The target was the entry exclusion protein from Kerstersia gyiorum.

Target sequence: MKFKIIAGVFTVAALAGCGESKDVDWWYSHDEERAAKLEECFGDKTGKLMASEDCQNADSANTKKVIDGWKK

Starting antibody Fv (chains H: and L:, each numbered sequentially; target residues carry no prefix): VH: QVQLQQPGAELVMPGASVKLSCKASGYIFTRAWMHWVKQRPGEGLEWIGEILPYSDKTNDNQKFKGKATLTVDKSSSTAYMQLSSLTSEDSAVYYCARETVRPGSYSGIDYWGQGTSVTVSS VL: DIQMTQSPSSLSASLGGKVTITCKASQDIDKYLAWYQHKPGKGPRLLIHYADKLAPGIPSRFSGSGSGRDYSFSISNLEPVDIATYYCLQQYDPTTFGAGTKLELK

Predicted starting complex, target first:
Amino acid sequence: MKFKIIAGVFTVAALAGCGESKDVDWWYSHDEERAAKLEECFGDKTGKLMASEDCQNADSANTKKVIDGWKK
Amino acid sequence: QVQLQQPGAELVMPGASVKLSCKASGYIFTRAWMHWVKQRPGEGLEWIGEILPYSDKTNDNQKFKGKATLTVDKSSSTAYMQLSSLTSEDSAVYYCARETVRPGSYSGIDYWGQGTSVTVSS
Amino acid sequence: DIQMTQSPSSLSASLGGKVTITCKASQDIDKYLAWYQHKPGKGPRLLIHYADKLAPGIPSRFSGSGSGRDYSFSISNLEPVDIATYYCLQQYDPTTFGAGTKLELK
Repeated sequence: MKFKIIAGVFTVAALAGCGESKDVDWWYSHDEERAAKLEECFGDKTGKLMASEDCQNADSANTKKVIDGWKK
Repeated sequence: QVQLQQPGAELVMPGASVKLSCKASGYIFTRAWMHWVKQRPGEGLEWIGEILPYSDKTNDNQKFKGKATLTVDKSSSTAYMQLSSLTSEDSAVYYCARETVRPGSYSGIDYWGQGTSVTVSS
Repeated sequence: DIQMTQSPSSLSASLGGKVTITCKASQDIDKYLAWYQHKPGKGPRLLIHYADKLAPGIPSRFSGSGSGRDYSFSISNLEPVDIATYYCLQQYDPTTFGAGTKLELK
């Protein structure tokens, strides 16, 4: 598990994120944190990180951001 | 449905640069990697690199360092590859291709453009 | 760099028959391997991902197997539409195609 699966993306364990998953609304309102999280989530092409609650919620928030952008 | 639109052909002069486009539709552009692949006449497929549109993060084949530069325009859902200092070795078909990351599974590169044929005139 | 040795480089087979193509990786790639069909004038088409899983819409006459460094791909009940070049692709680190196998009908 030392090679491709660890894509060199630094995990930022922000104080607000330590020990608890964040919901979709939190990720929706935190652009920089969402971007860093999604880079980490997508960097693991096994999909194991993407299956995590934080990755699922960040991905859902990204989808909502895009859809809301279409409505403007 | 997922579509990746590429221009059919580009004719360019030696020593020049060209910027190839790949317009994506039918999915959320920012949540999938975009790959670029080269195929010279009579040869196999060769991976150039990938870019994640959300963050502009790239992973590149070292062979193409200094030759190919990957960028995106999120507002138009378009990926770009610039090829610099063109020579006859750059005459090839160039594909863009999409890869999503799904929860709990490796999915691979699942949708491809039809390719742009680049001809570097002598 | 991970090198992929794909064999054979070409083969000729009869309608209704079966063919097998192999890829050997220069190191363990943990099943992060896909198989593609490529026809002239079209983009490649994903057939198999994660060594042995059919992509959506791909007929079950296509199959894949393998682990570690050694991977196989088979087409049974060959049809004229199967005339193409086939490639393996590893995505363990970072991404490398095999050289391709050109399939022709007798």

All structures and changes in binding described here were computed from modelled interfaces, and none was measured.

The first mutant combined S to G at position H:55, where serine hydrogen-bonded to E39, with V to L at position H:101, where valine lay against F42 and K45. It was predicted to bind far more weakly than the starting design. Glycine only grazed E39, leucine kept F42 but not K45, and H:I28 lost T63 and V66. The missing hydroxyl or the bulkier leucine could have been responsible.

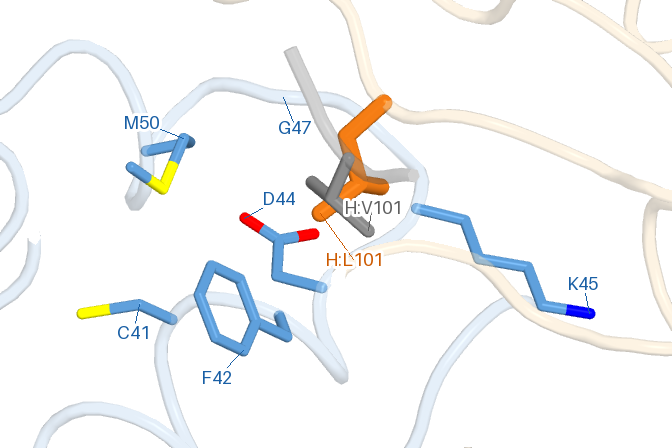
V to L at position H:101 near target F42, K45 and M50, with the old side chain gray, the new one orange and the target blue. Here and below, any dashes link polar atoms that lie close in one sampled model; the discussion ignores those that don't recur across predictions.

The starting design thus remained the incumbent, the best so far and the parent of the next mutant. E to F at position H:50 replaced a salt-bridge partner of K45. Predicted affinity fell steeply. The complex could not be modelled reliably, which suggested that K45 needed this negative charge.

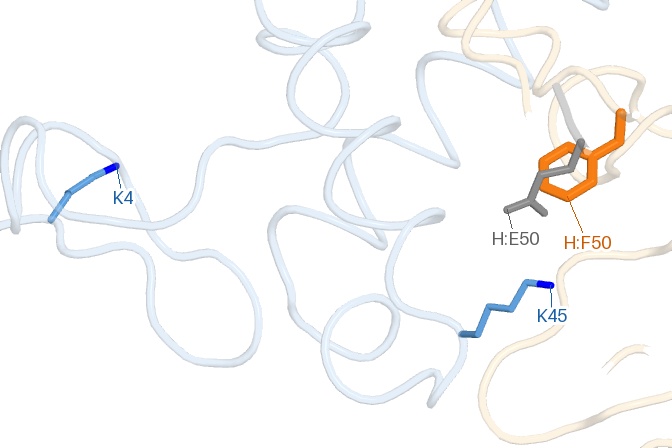
E to F at position H:50, with target K4 and K45.

W to V at position H:33 exchanged a tryptophan that hydrogen-bonded to the F42 backbone and rested against F42 and K45. This mutant ranked far worse. No dependable binding mode emerged, probably because valine offered neither the indole's hydrogen-bond donor nor its broad face.

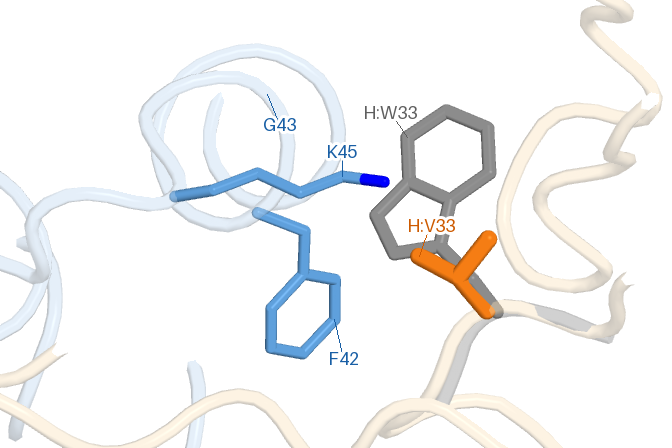
W to V at position H:33, laid onto the earlier pose beside target F42, G43 and K45.

E to L at position H:99 altered another residue that touched K45 and formed a salt bridge with it. The predicted effect was positive, and the mutant became the incumbent. Leucine gave up the bridge but stayed against the lysine. With H:E50 already supplying a countercharge, a nonpolar neighbour may have suited the hydrocarbon stem of K45 better than another partly buried acid.

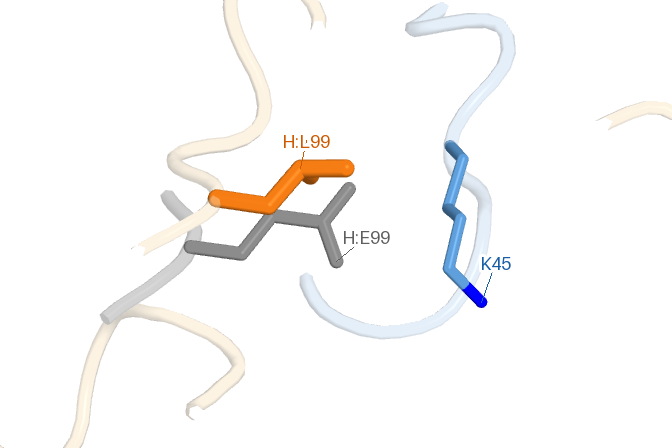
E to L at position H:99, beside target K45.

Next, T to L at position H:30 accompanied Y to K at position H:54. In the incumbent, the threonine brushed F42 and N62, while the tyrosine covered A35, L38 and F42. The pair came out far behind in the prediction. Leucine made no lasting contact and lysine merely skimmed N62. Abandoning the hydrophobic patch was a plausible cause, although the replacements were not tested separately.

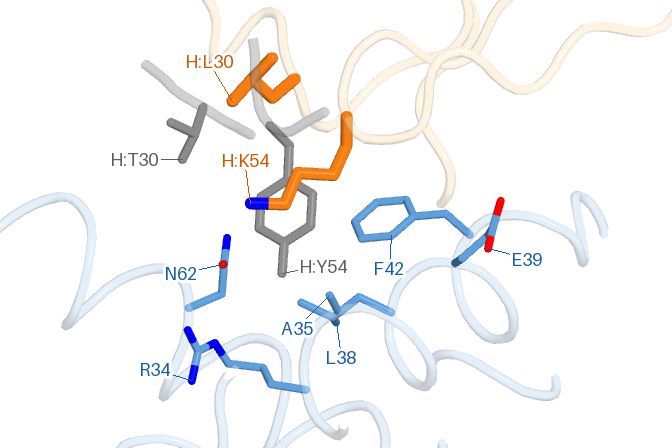
Y to K at position H:54 and T to L at position H:30, near target A35, L38, F42 and N62.

H to D at position H:35 changed a histidine at the fringe of K45. Predicted affinity fell. Aspartate did not engage the target, and H:V101 lost contact with M50. An extra acid close to H:E50 may have disturbed the site without reaching the lysine.

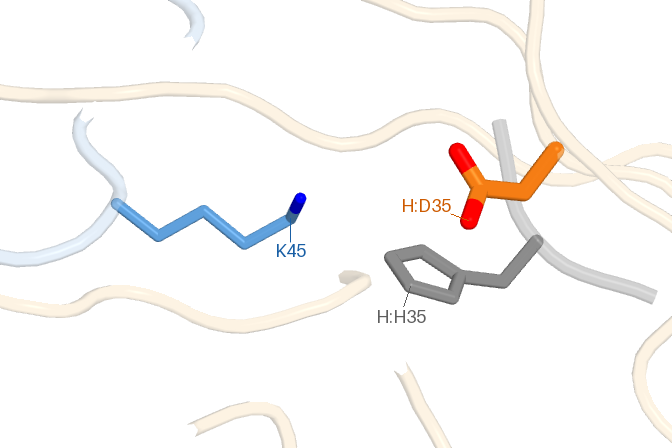
H to D at position H:35, with target K45.

Another mutant carried I to N at position H:28, Y to M at position H:54 and G to L at position H:104. Isoleucine had touched T63 and V66, tyrosine had covered A35, L38 and F42, and glycine had shared a backbone hydrogen bond with G47. The mutant ranked worse. Asparagine lost hold of the target and methionine missed A35, whereas leucine kept the backbone bond and reached K48 and A51. The lost nonpolar contacts may have outweighed the new ones.

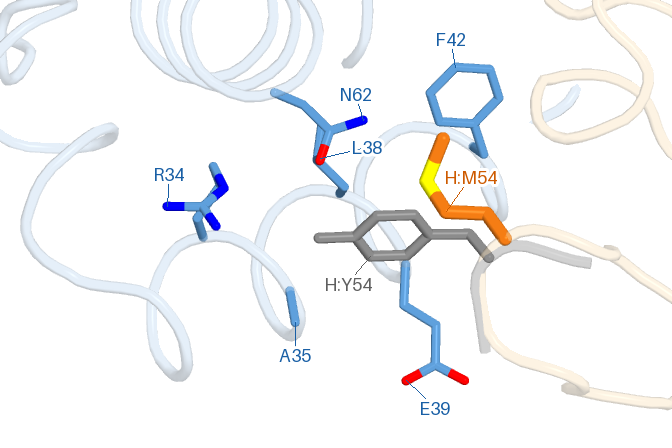
Y to M at position H:54, near target A35, L38 and F42.

P to S at position H:103 replaced a proline lying against M50 and A51. Predicted affinity was essentially unchanged, and the incumbent stood. Serine retained only M50, so neither the ring nor its contact with A51 seemed essential.

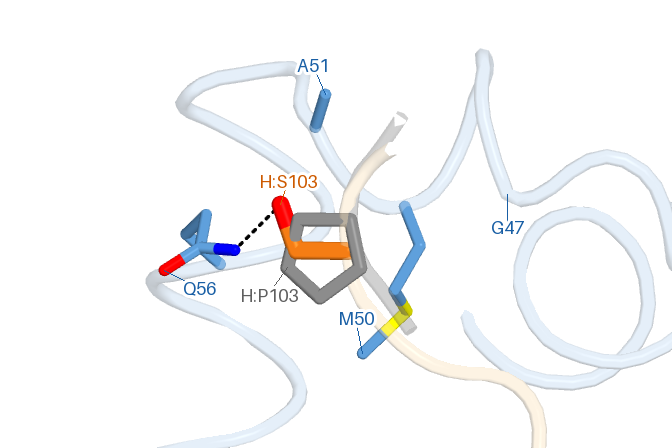
P to S at position H:103, near target M50 and A51.

L to K at position H:99 revisited the leucine beside K45. The predicted effect was strongly negative. The new lysine made no stable target contact, presumably because like charges repelled. Of the residues tried here, the nonpolar one fared best and the basic one worst.

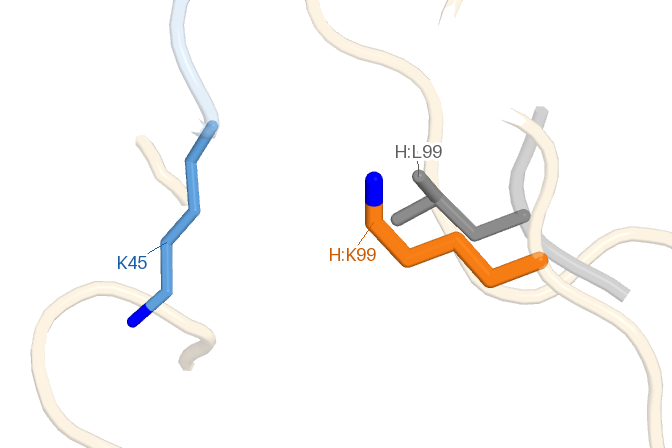
L to K at position H:99, with target K45.

Y to V at position H:54, K to R at position H:57 and G to Y at position H:104 were then introduced together. The old residues had contacted, respectively, the A35/L38/F42 patch, E39 and the G47 backbone. This mutant was predicted to bind more tightly and became the incumbent. Valine kept A35 and L38, arginine stayed against E39, and tyrosine preserved the backbone bond while reaching K48 and A51. Hydrogen bonds also appeared from H:T30 to N62 and from H:S55 to E39. The added surface at H:104 may have helped, but leucine had made the same contacts in a mutant that ranked worse, and no single replacement could be credited.

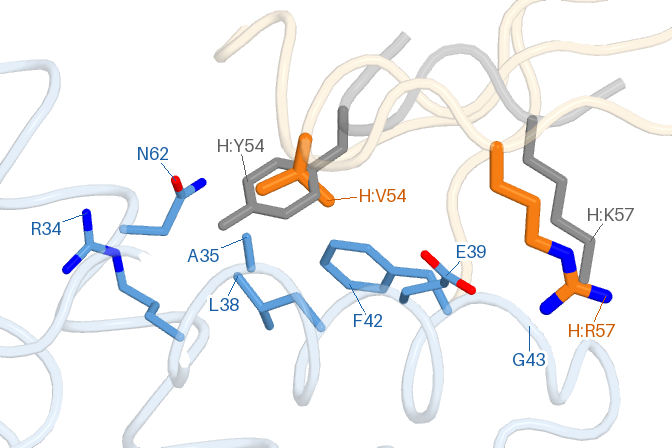
Y to V at position H:54 and K to R at position H:57, near target A35, L38 and E39.

T to I at position H:30 changed the threonine now hydrogen-bonded to N62. Predicted affinity dropped sharply. Isoleucine still touched N62 but could not hydrogen-bond through its side chain, implying that this amide favored a polar partner.

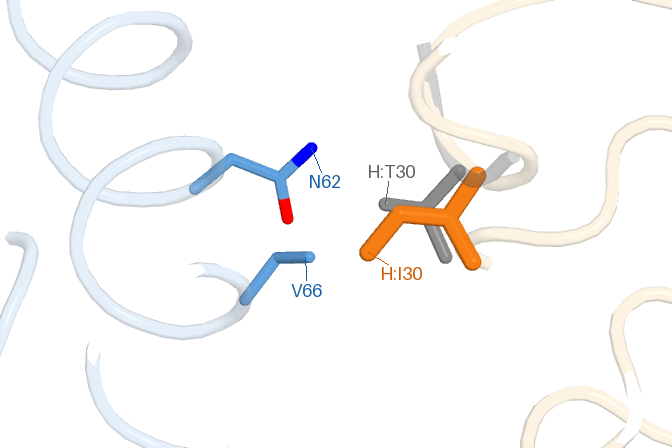
T to I at position H:30, beside target N62 and V66.

E to T at position H:50 was paired with Y to Q at position H:104, altering the salt-bridge partner of K45 and the residue against G47, K48 and A51. The mutant ranked far worse. Its position on the target was uncertain, as when phenylalanine had occupied H:50. Loss of the acid was therefore the likelier cause, leaving the effect of glutamine unknown.

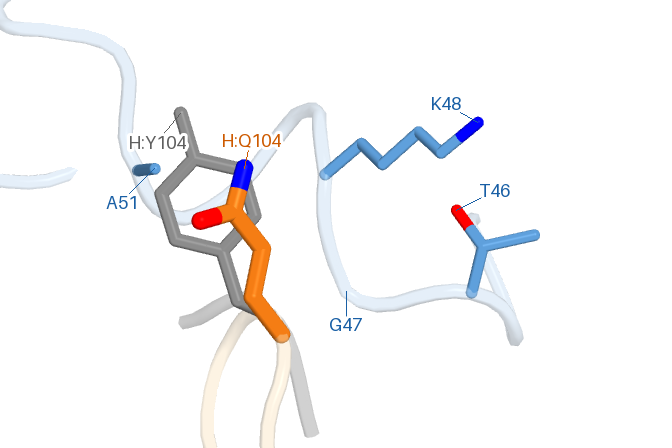
Y to Q at position H:104, near target T46, G47, K48 and A51.

R to V at position H:102 concerned an arginine in marginal contact with T46, G47 and M50. The prediction came out about level, and the replacement was not retained. Valine only brushed G47 and M50, consistent with a side chain that contributed little.

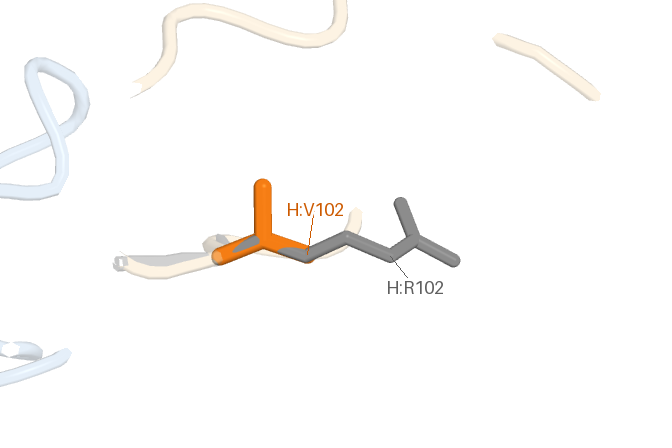
R to V at position H:102, with no target residue close enough to be drawn.

S to N at position H:55 and R to Y at position H:57 changed neighbours of E39, to which the serine was hydrogen-bonded. The predicted effect was negative. Both new residues still touched E39 and the hydrogen bond survived, so the contacts did not explain the result. Losing a positive charge near the glutamate was one possibility.

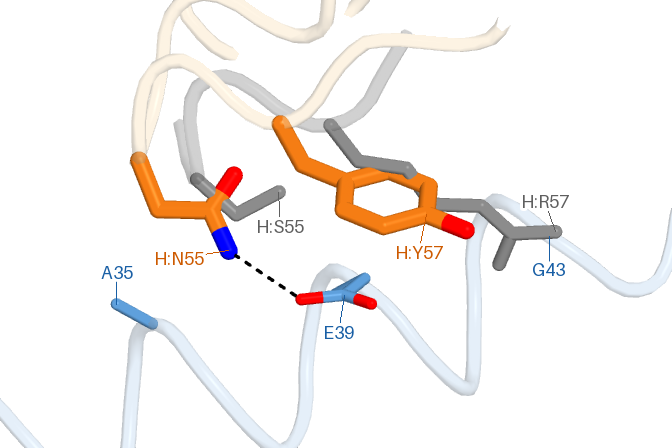
S to N at position H:55 and R to Y at position H:57, around target E39.

R to K at position H:31, the salt-bridge partner of D59, was combined with Y to F at position L:32, which lay against T46. The mutant ranked about the same, leaving the incumbent in place. Lysine kept the bridge and added a hydrogen bond to T63, while phenylalanine still met T46. Preserving the charge and the ring apparently sufficed.

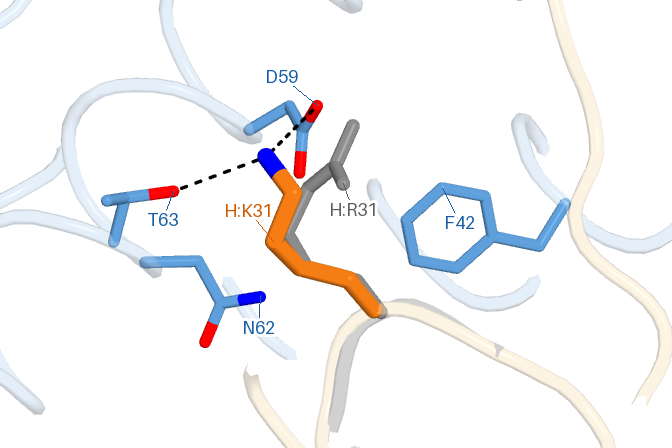
R to K at position H:31, near target D59 and T63.

T to N at position H:30 changed the hydrogen-bond partner of N62, and R to K at position H:57 restored the original residue beside E39. The pair came out ahead in the prediction and became the incumbent. Asparagine kept the bond, lysine kept its contact, and H:R31 regained F42. An amide may have paired better with N62, although the reversion could also have contributed.

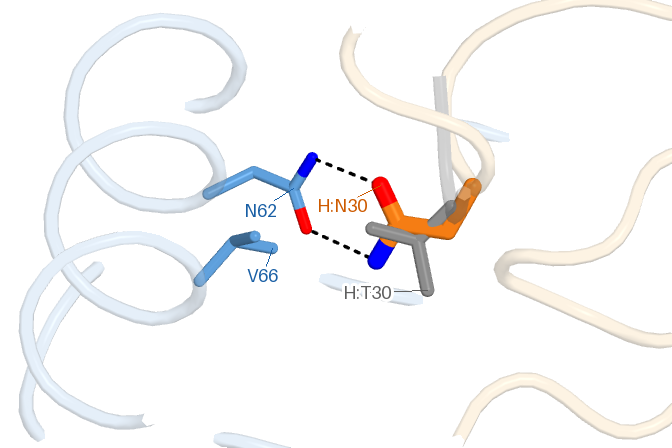
T to N at position H:30, beside target N62 and V66.

R to Y at position H:31 replaced the arginine that touched F42 and bridged to D59, while Y to I at position L:92 changed a residue with no persistent target contact. The mutant was predicted to bind much more weakly. Tyrosine lay against L38, F42 and N62, but the salt bridge vanished, H:N30 lost its bond to N62, and H:I28 lost T63 and W70. Isoleucine remained out of contact, making H:31 the likelier source, although an indirect light-chain effect was not excluded.

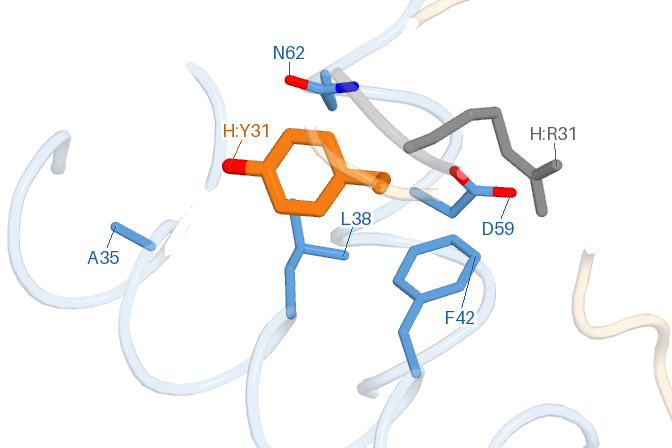
R to Y at position H:31, near target L38, F42, D59 and N62.

The best design overall was the last incumbent, which was predicted to bind far more tightly than the start, with a confidently modelled interface. It carried T to N at position H:30, Y to V at position H:54, E to L at position H:99 and G to Y at position H:104.

Final sequence: VH: QVQLQQPGAELVMPGASVKLSCKASGYIFNRAWMHWVKQRPGEGLEWIGEILPVSDKTNDNQKFKGKATLTVDKSSSTAYMQLSSLTSEDSAVYYCARLTVRPYSYSGIDYWGQGTSVTVSS VL: DIQMTQSPSSLSASLGGKVTITCKASQDIDKYLAWYQHKPGKGPRLLIHYADKLAPGIPSRFSGSGSGRDYSFSISNLEPVDIATYYCLQQYDPTTFGAGTKLELK

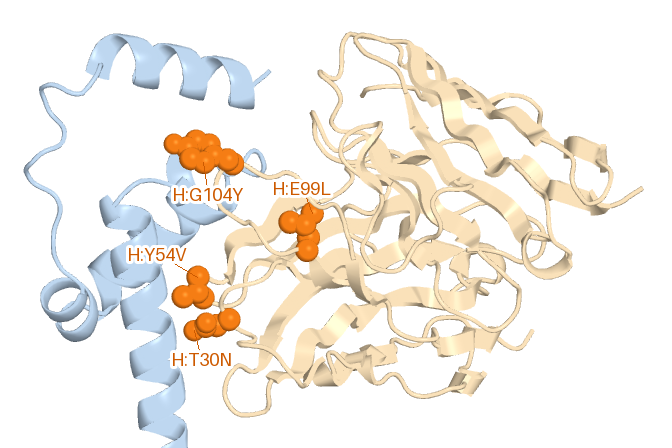
The final complex, with the target pale blue, the binder pale orange and the side chains that differ from the start shown as orange spheres.

The predictions favored a binder that surrounded target K45 with an acid at H:50, tryptophan at H:33 (also holding F42) and a nonpolar residue at H:99. They also favored a hydrogen-bonding side chain at H:30 for N62 and a basic one at H:31 for D59. Evidence from combined replacements pointed, less firmly, to hydrophobic residues at H:28 for T63, V66 and W70 and at H:54 for A35 and L38, to serine at H:55 and a base at H:57 beside E39, and to tyrosine at H:104 against K48 and A51. Positions H:102, H:103 and L:32 tolerated the replacements tried. The changes to avoid were removing the acid at H:50 or the base at H:31, shrinking H:W33, and placing lysine at H:99, aspartate at H:35 or a purely hydrophobic side chain at H:30.